# A minibinder against a Nocardiaceae inorganic diphosphatase

The starting design is a 70-residue minibinder that rests three helices against an inorganic diphosphatase from Nocardiaceae. All structures here are predicted, and every verdict on binding is computed from them rather than measured.

Target sequence: MARHYLGQPVGLVFDRPYGSLHPVHGFRYEANYGYVPGTLAPDGDELDAYYLGPEYPMQTAHGVCIAIVHRHGDDDDKLVVTPTGTDLDNAHIAAAIAFQEIPGRYDIIRH

Starting design: GLDMFKSEADFREFIRESFRLYLEYKGRPPVTPAEMEAHVDAAAPRVTRKDALNLMRWNLQLAERLRQQQ

Binder helices 1 and 2 gather around target Val24, while helix 3 runs from an acidic patch near target Asp45 and Asp48 to target Ile102 and Arg105. Each mutant is made from, and compared with, the template, meaning the best design so far. Mutations are always in the binder.

## 1. Tyr22 to Ser

Tyr22, in helix 1, lies against target His25 and Phe27. Serine is predicted to be severely damaging, and the mutant has no reliable placement on the target. Such a small side chain probably cannot span the two rings.

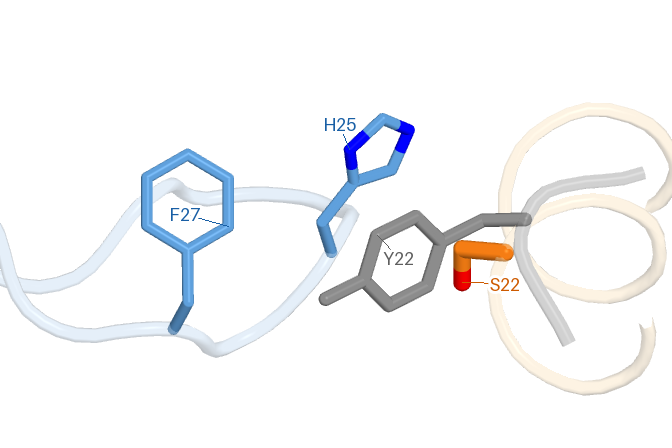
Tyr22 to Ser beside target His25 and Phe27, with the old side chain gray, the new one orange and target residues blue. The close-ups each come from a single predicted structure, whose polar contacts are dashed; only those that persist from model to model count as bonds in the text.

## 2. Ile15 to Phe, Lys50 to His

Ile15, in helix 1, touches target Val24. Lys50, in helix 3, meets target Asp45, hydrogen-bonds to the Glu46 backbone and forms a salt bridge with Asp48. The pair is predicted to be very damaging, leaving no trustworthy complex. Phenylalanine may crowd its site, and histidine is short and mostly uncharged, so either could be responsible.

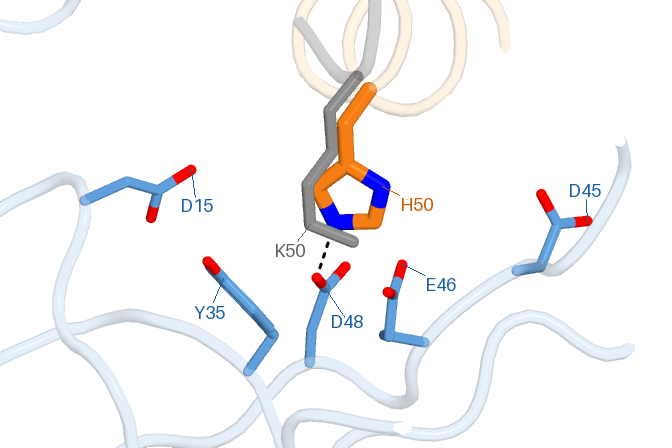
Lys50 to His near target Asp45, Glu46 and Asp48.

## 3. Tyr22 to His, Leu55 to Gln

Tyr22 covers target His25 and Phe27, and Leu55, in helix 3, nestles among target His22, Val24 and His25. Changing both is predicted to be highly damaging. The binder's position becomes uncertain, perhaps because two polar replacements weaken one largely hydrophobic patch.

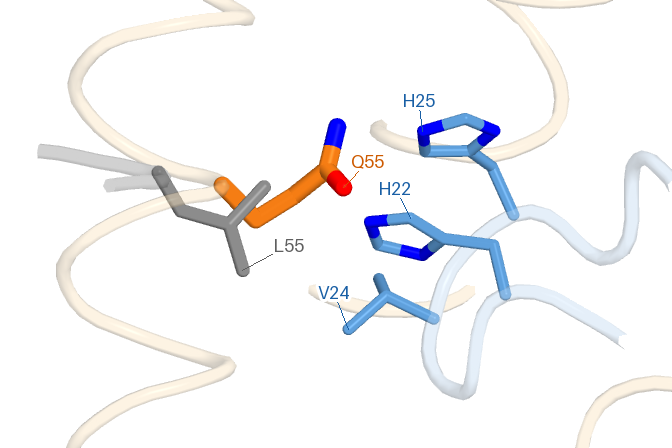
Leu55 to Gln among target His22, Val24 and His25.

## 4. Asp51 to Lys, Gln61 to Arg

In helix 3, Asp51 pairs with target Arg16, while Gln61 makes backbone hydrogen bonds involving target His72 and Arg105. The prediction marks this mutant as severely damaging and gives no dependable pose. Both mutations bring positive charge toward target arginines, making repulsion a plausible cause.

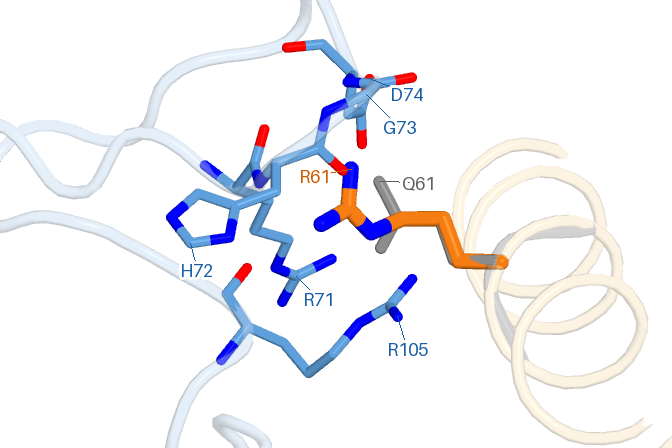
Gln61 to Arg, overlaid on the template's pose, near target His72 and Arg105.

## 5. Ala43 to Val, Gln68 to Ala

Ala43, in helix 2, sits against target Val24, and Gln68, late in helix 3, only grazes target Arg105. Together the mutations are predicted to be very damaging. No credible complex is available to explain this, though branched valine may not fit where alanine does.

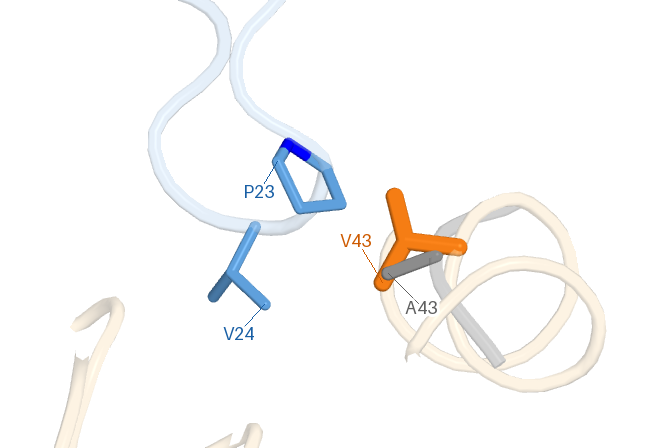
Ala43 to Val beside target Pro23 and Val24.

## 6. Arg49 to Ser, Asn54 to Ile

Early in helix 3, Arg49 forms a salt bridge with target Asp45, and Asn54 lightly brushes target Asp43, Asp48, Asp76 and Lys78. A strongly damaging effect is predicted, with the docking unresolved. Losing a positive charge or putting a hydrophobic group among charged residues could each account for it.

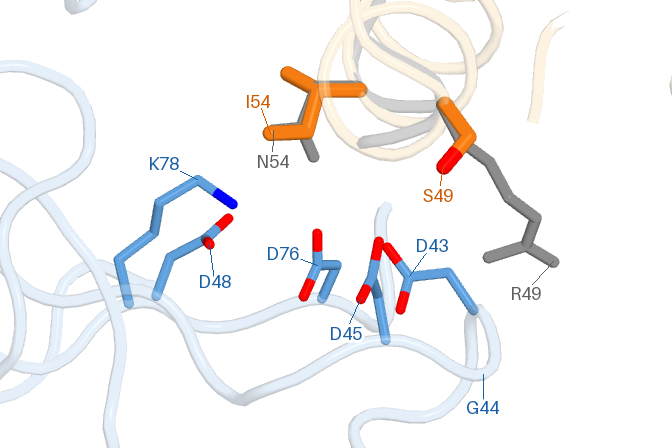
Arg49 to Ser and Asn54 to Ile, overlaid on the template's pose, near target Asp45, Asp48 and Lys78.

## 7. Tyr22 to Asn, Arg65 to Phe

Tyr22 contacts target His25 and Phe27, while Arg65, in helix 3, leans on target Ile102. This combination is predicted to be severely damaging and cannot be placed with confidence. Given mutant 1, losing the tyrosine may suffice, although the phenylalanine's share is unknown.

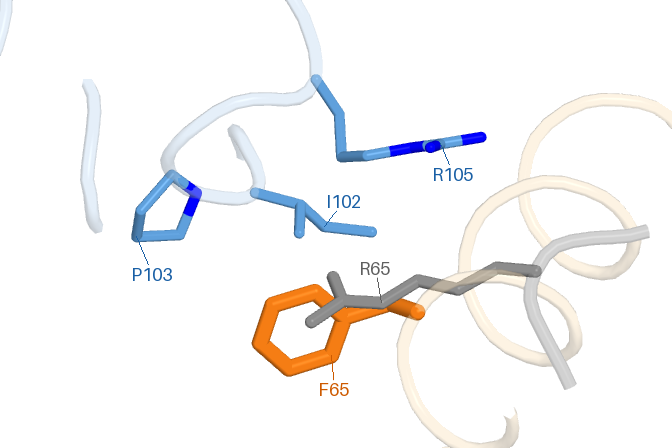
Arg65 to Phe near target Ile102, Pro103 and Arg105.

## 8. Lys50 to Leu

Lys50 reaches past target Asp45 and Glu46 to pair with Asp48. On its own, leucine is predicted to be highly damaging, and no convincing pose emerges. It offers neither charge nor a side-chain hydrogen bond, which this acidic site appears to need.

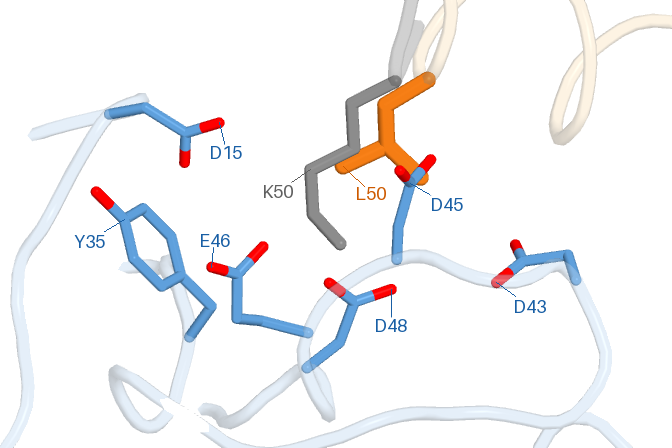
Lys50 to Leu near target Asp45, Glu46 and Asp48.

## 9. Ile15 to Ser

Ile15 is part of the binder's hydrophobic cluster around target Val24. The swap is predicted to be very damaging, leaving the arrangement of the complex in doubt. Serine probably opens a polar gap in that cluster and may also loosen the binder's own fold.

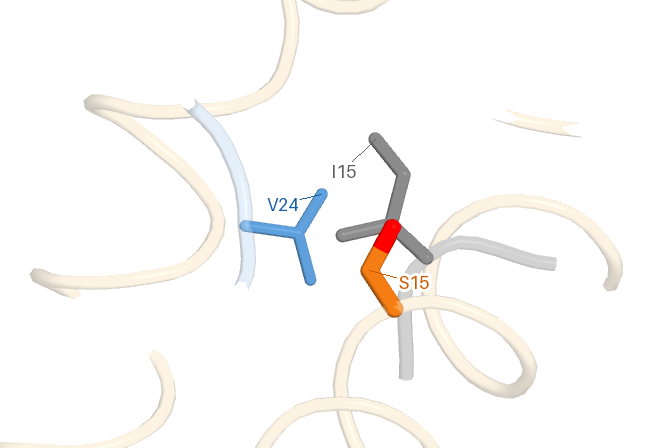
Ile15 to Ser beside target Val24.

## 10. Lys50 to Arg

Lys50 engages target Asp45, the Glu46 backbone and Asp48. Arginine is predicted to be advantageous, and this mutant becomes the template. Arg50 keeps the salt bridge with target Asp48, adds one with Asp15 and lies against Tyr35. Its longer, broader charged group likely spans carboxylates that lysine cannot reach together. Elsewhere, binder Asp51 gains contact with target Pro23, while binder Arg57 loses its bridge to target Asp75.

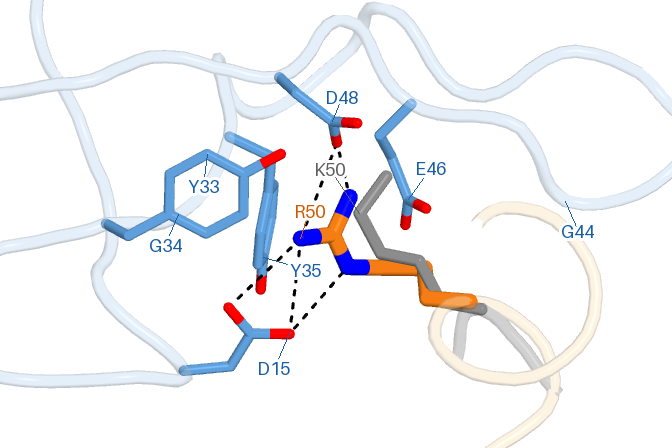
Lys50 to Arg among target Asp15, Tyr35 and Asp48.

## 11. Arg65 to Val, Gln68 to Glu

Arg65 touches target Ile102 and hydrogen-bonds to the Pro103 backbone, while Gln68 scarcely reaches target Arg105. The pair is predicted to be advantageous and is carried forward. Val65 rests on target Ile102 and Arg105, and Glu68 forms a salt bridge with that arginine. A better charge match is the likely reason, though neither mutation is tested alone.

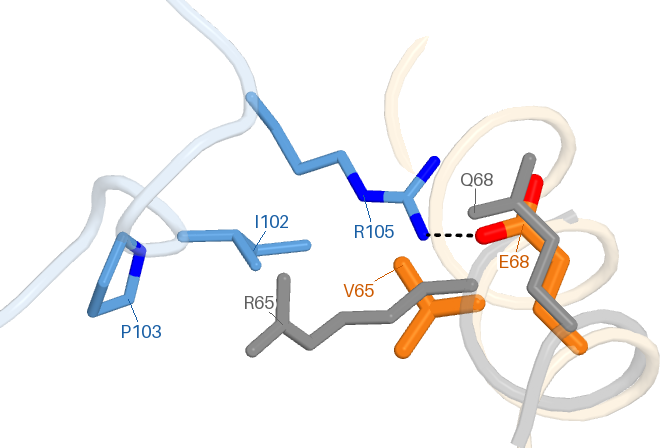
Arg65 to Val and Gln68 to Glu beside target Ile102, Pro103 and Arg105.

## 12. Arg57 to Thr, Leu62 to Ala

Midway along helix 3, Arg57 pairs with target Asp74 and touches Asp76, and Leu62 skims target Ile102. Predicted to be advantageous together, both mutations join the template. Thr57 fits against target Arg71 and hydrogen-bonds to Asp74, while Ala62 stays marginal. Binder Arg49 gains contacts with target Asp43 and Gly44, suggesting that smaller side chains let the helix settle differently.

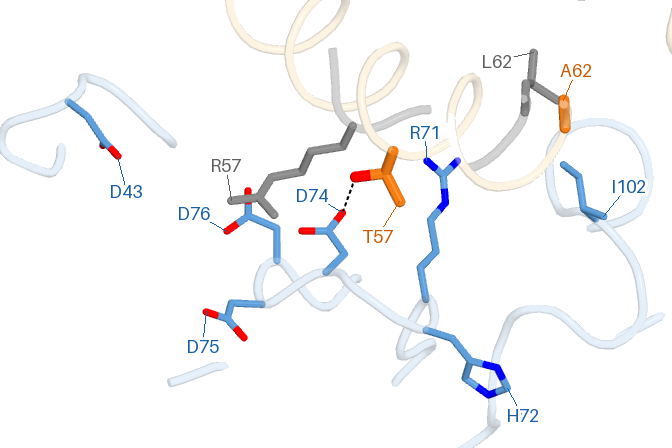
Arg57 to Thr and Leu62 to Ala with target Arg71, Asp74 and Ile102.

## 13. Tyr22 to Leu, Ala62 to Leu

Tyr22 spans target His25 and Phe27, whereas Ala62 hardly meets target Ile102. This mutant is predicted to be severely damaging. Leu62 now contacts target Ile102, but Leu22 keeps only His25. Binder Phe19 and Tyr25 also part from target Val24 and Ile102, respectively. The missing tyrosine is the likelier cause, since earlier templates carry Leu62.

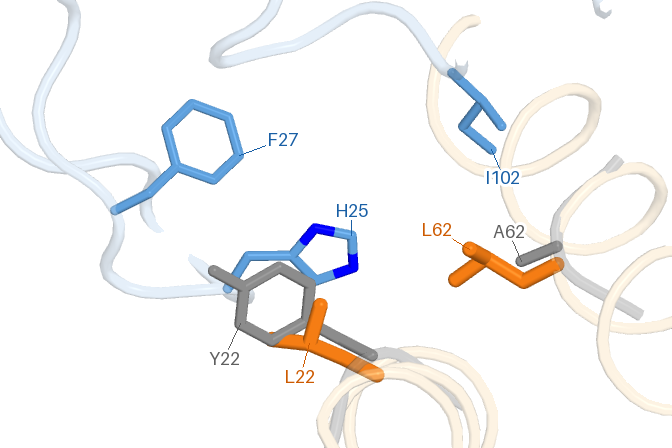
Tyr22 to Leu and Ala62 to Leu with target His25, Phe27 and Ile102.

## 14. His39 to Gln, Leu53 to Arg

His39, in helix 2, touches target Val24 and hydrogen-bonds to its backbone. Leu53, in helix 3, just reaches target Asp45. The mutations are predicted to be tolerated, with no clear gain, so the template stands. Gln39 preserves the hydrogen bond but not the packing, and Arg53 pairs with target Asp76. Gain and loss may cancel, or both may be minor.

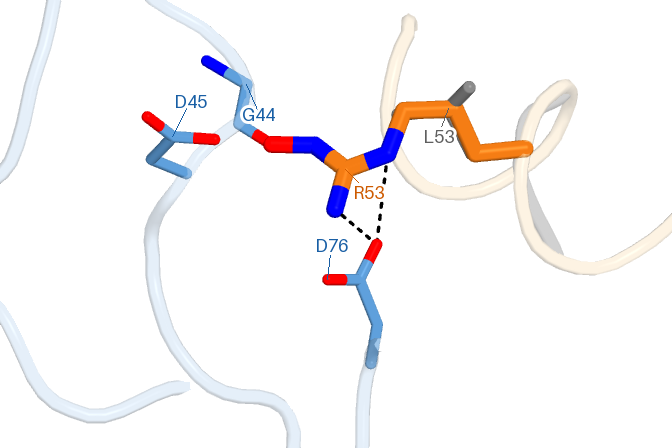
Leu53 to Arg near target Gly44, Asp45 and Asp76.

## 15. Leu55 to Met, Gln61 to Glu

Leu55 sits among target His22, Val24 and His25, and Gln61 hydrogen-bonds to the backbones of target His72 and Arg105. In the prediction the pair is tolerated but neutral, and it is not kept. Met55 retains leucine's partners, as suits a similarly hydrophobic residue. Glu61 forms a salt bridge with target Arg105, possibly offset by losses elsewhere, including the hydrogen bond from binder Asn54 to target Tyr33.

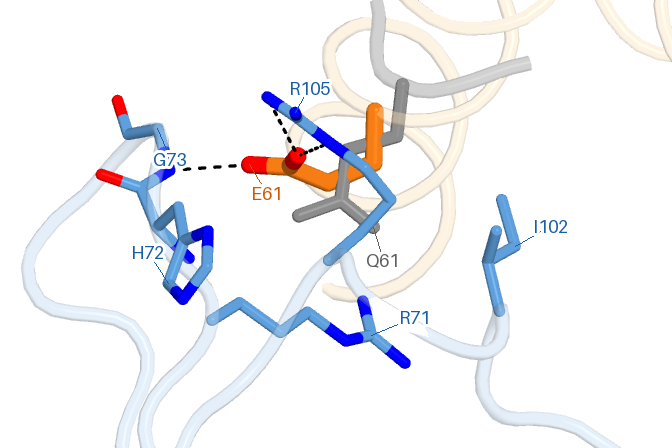
Gln61 to Glu beside target His72, Gly73 and Arg105.

## 16. Phe19 to Val, Arg50 to Trp

Phe19, in helix 1, presses on target Val24, and Arg50 bridges target Asp15 and Asp48. Replacing both is predicted to be highly damaging. Val19 barely reaches its partner, and Trp50 hydrogen-bonds to target Asp48 but makes no salt bridge. Lost charge fits the other results at position 50, though the smaller valine may contribute.

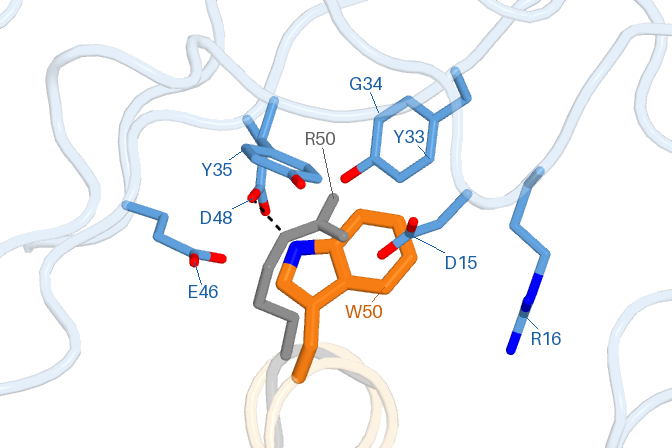
Arg50 to Trp among target Asp15, Tyr35 and Asp48.

## 17. Thr57 to Lys

Thr57 contacts target Arg71 and hydrogen-bonds to Asp74. Lysine is predicted to be damaging. It forms salt bridges with target Asp43 and Asp76, yet binder Arg49 loses packing on target Asp43 and Gly44, and binder Asn54 loses its bond to target Tyr33. Mutant 15 absorbs the same losses, so threonine's own close fit may be what matters.

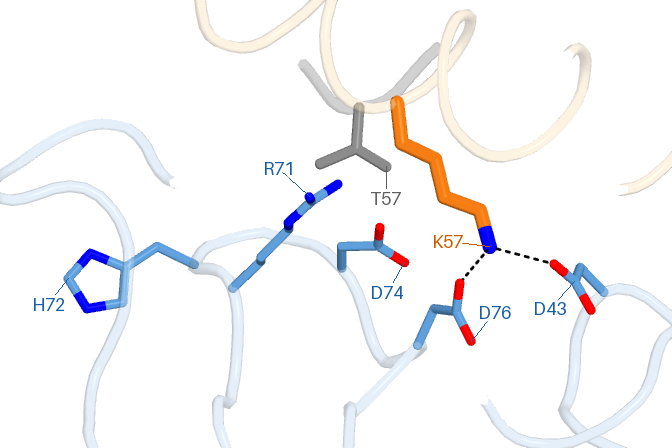
Thr57 to Lys near target Asp43, Arg71, Asp74 and Asp76.

## 18. Phe19 to Leu

Phe19 helps enclose target Val24. Leucine is predicted to be tolerated, without benefit, and the template is unchanged. Leu19 only grazes target Val24, and binder Ala43 and Arg49 also lose some packing. The contacts do not explain why this costs so little.

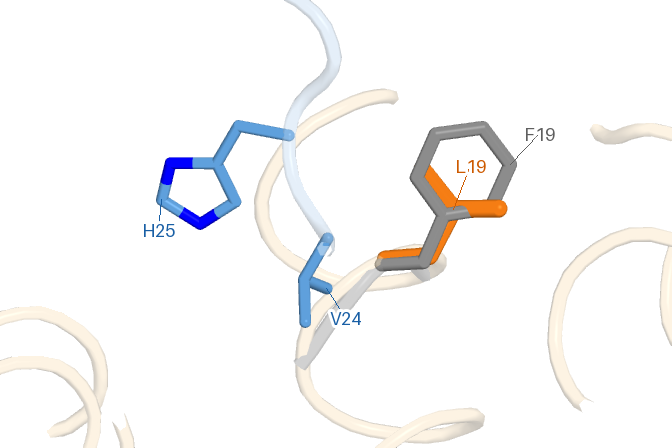
Phe19 to Leu beside target Val24 and His25.

## The best design and what the target favors

Mutant 12 is the best overall and is predicted to bind far better than the starting design. It carries Lys50 to Arg, Arg57 to Thr, Leu62 to Ala, Arg65 to Val and Gln68 to Glu.

Final design: GLDMFKSEADFREFIRESFRLYLEYKGRPPVTPAEMEAHVDAAAPRVTRRDALNLMTWNLQAAEVLREQQ

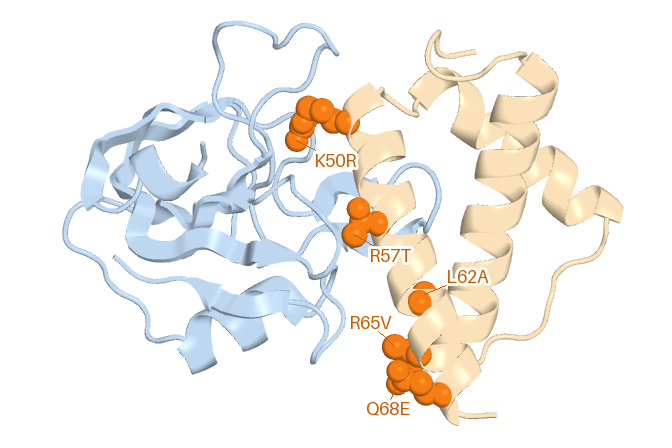
The final complex, with the target pale blue, the binder pale orange and side chains that differ from the start as orange spheres.

The predictions favor a snug, largely hydrophobic surround for target Val24, His25 and Phe27. Single mutations support keeping binder Ile15 and Tyr22, while the case for Ala43 and a hydrophobic residue at 55 rests on paired changes. Leucine is tolerated at binder position 19, as are glutamine at 39 and methionine at 55 within their pairs.

Along helix 3, the preferred residues are arginine at 50, facing target Asp15 and Asp48, and compact threonine at 57. With less direct evidence, the predictions favor binder Asp51 opposite target Arg16, polar Asn54, and Val65 with Glu68 beside target Arg105. They argue against replacing Tyr22, shrinking Ile15 to a polar residue, removing the charge at 50, or placing a long basic side chain at 57, even one that makes new salt bridges.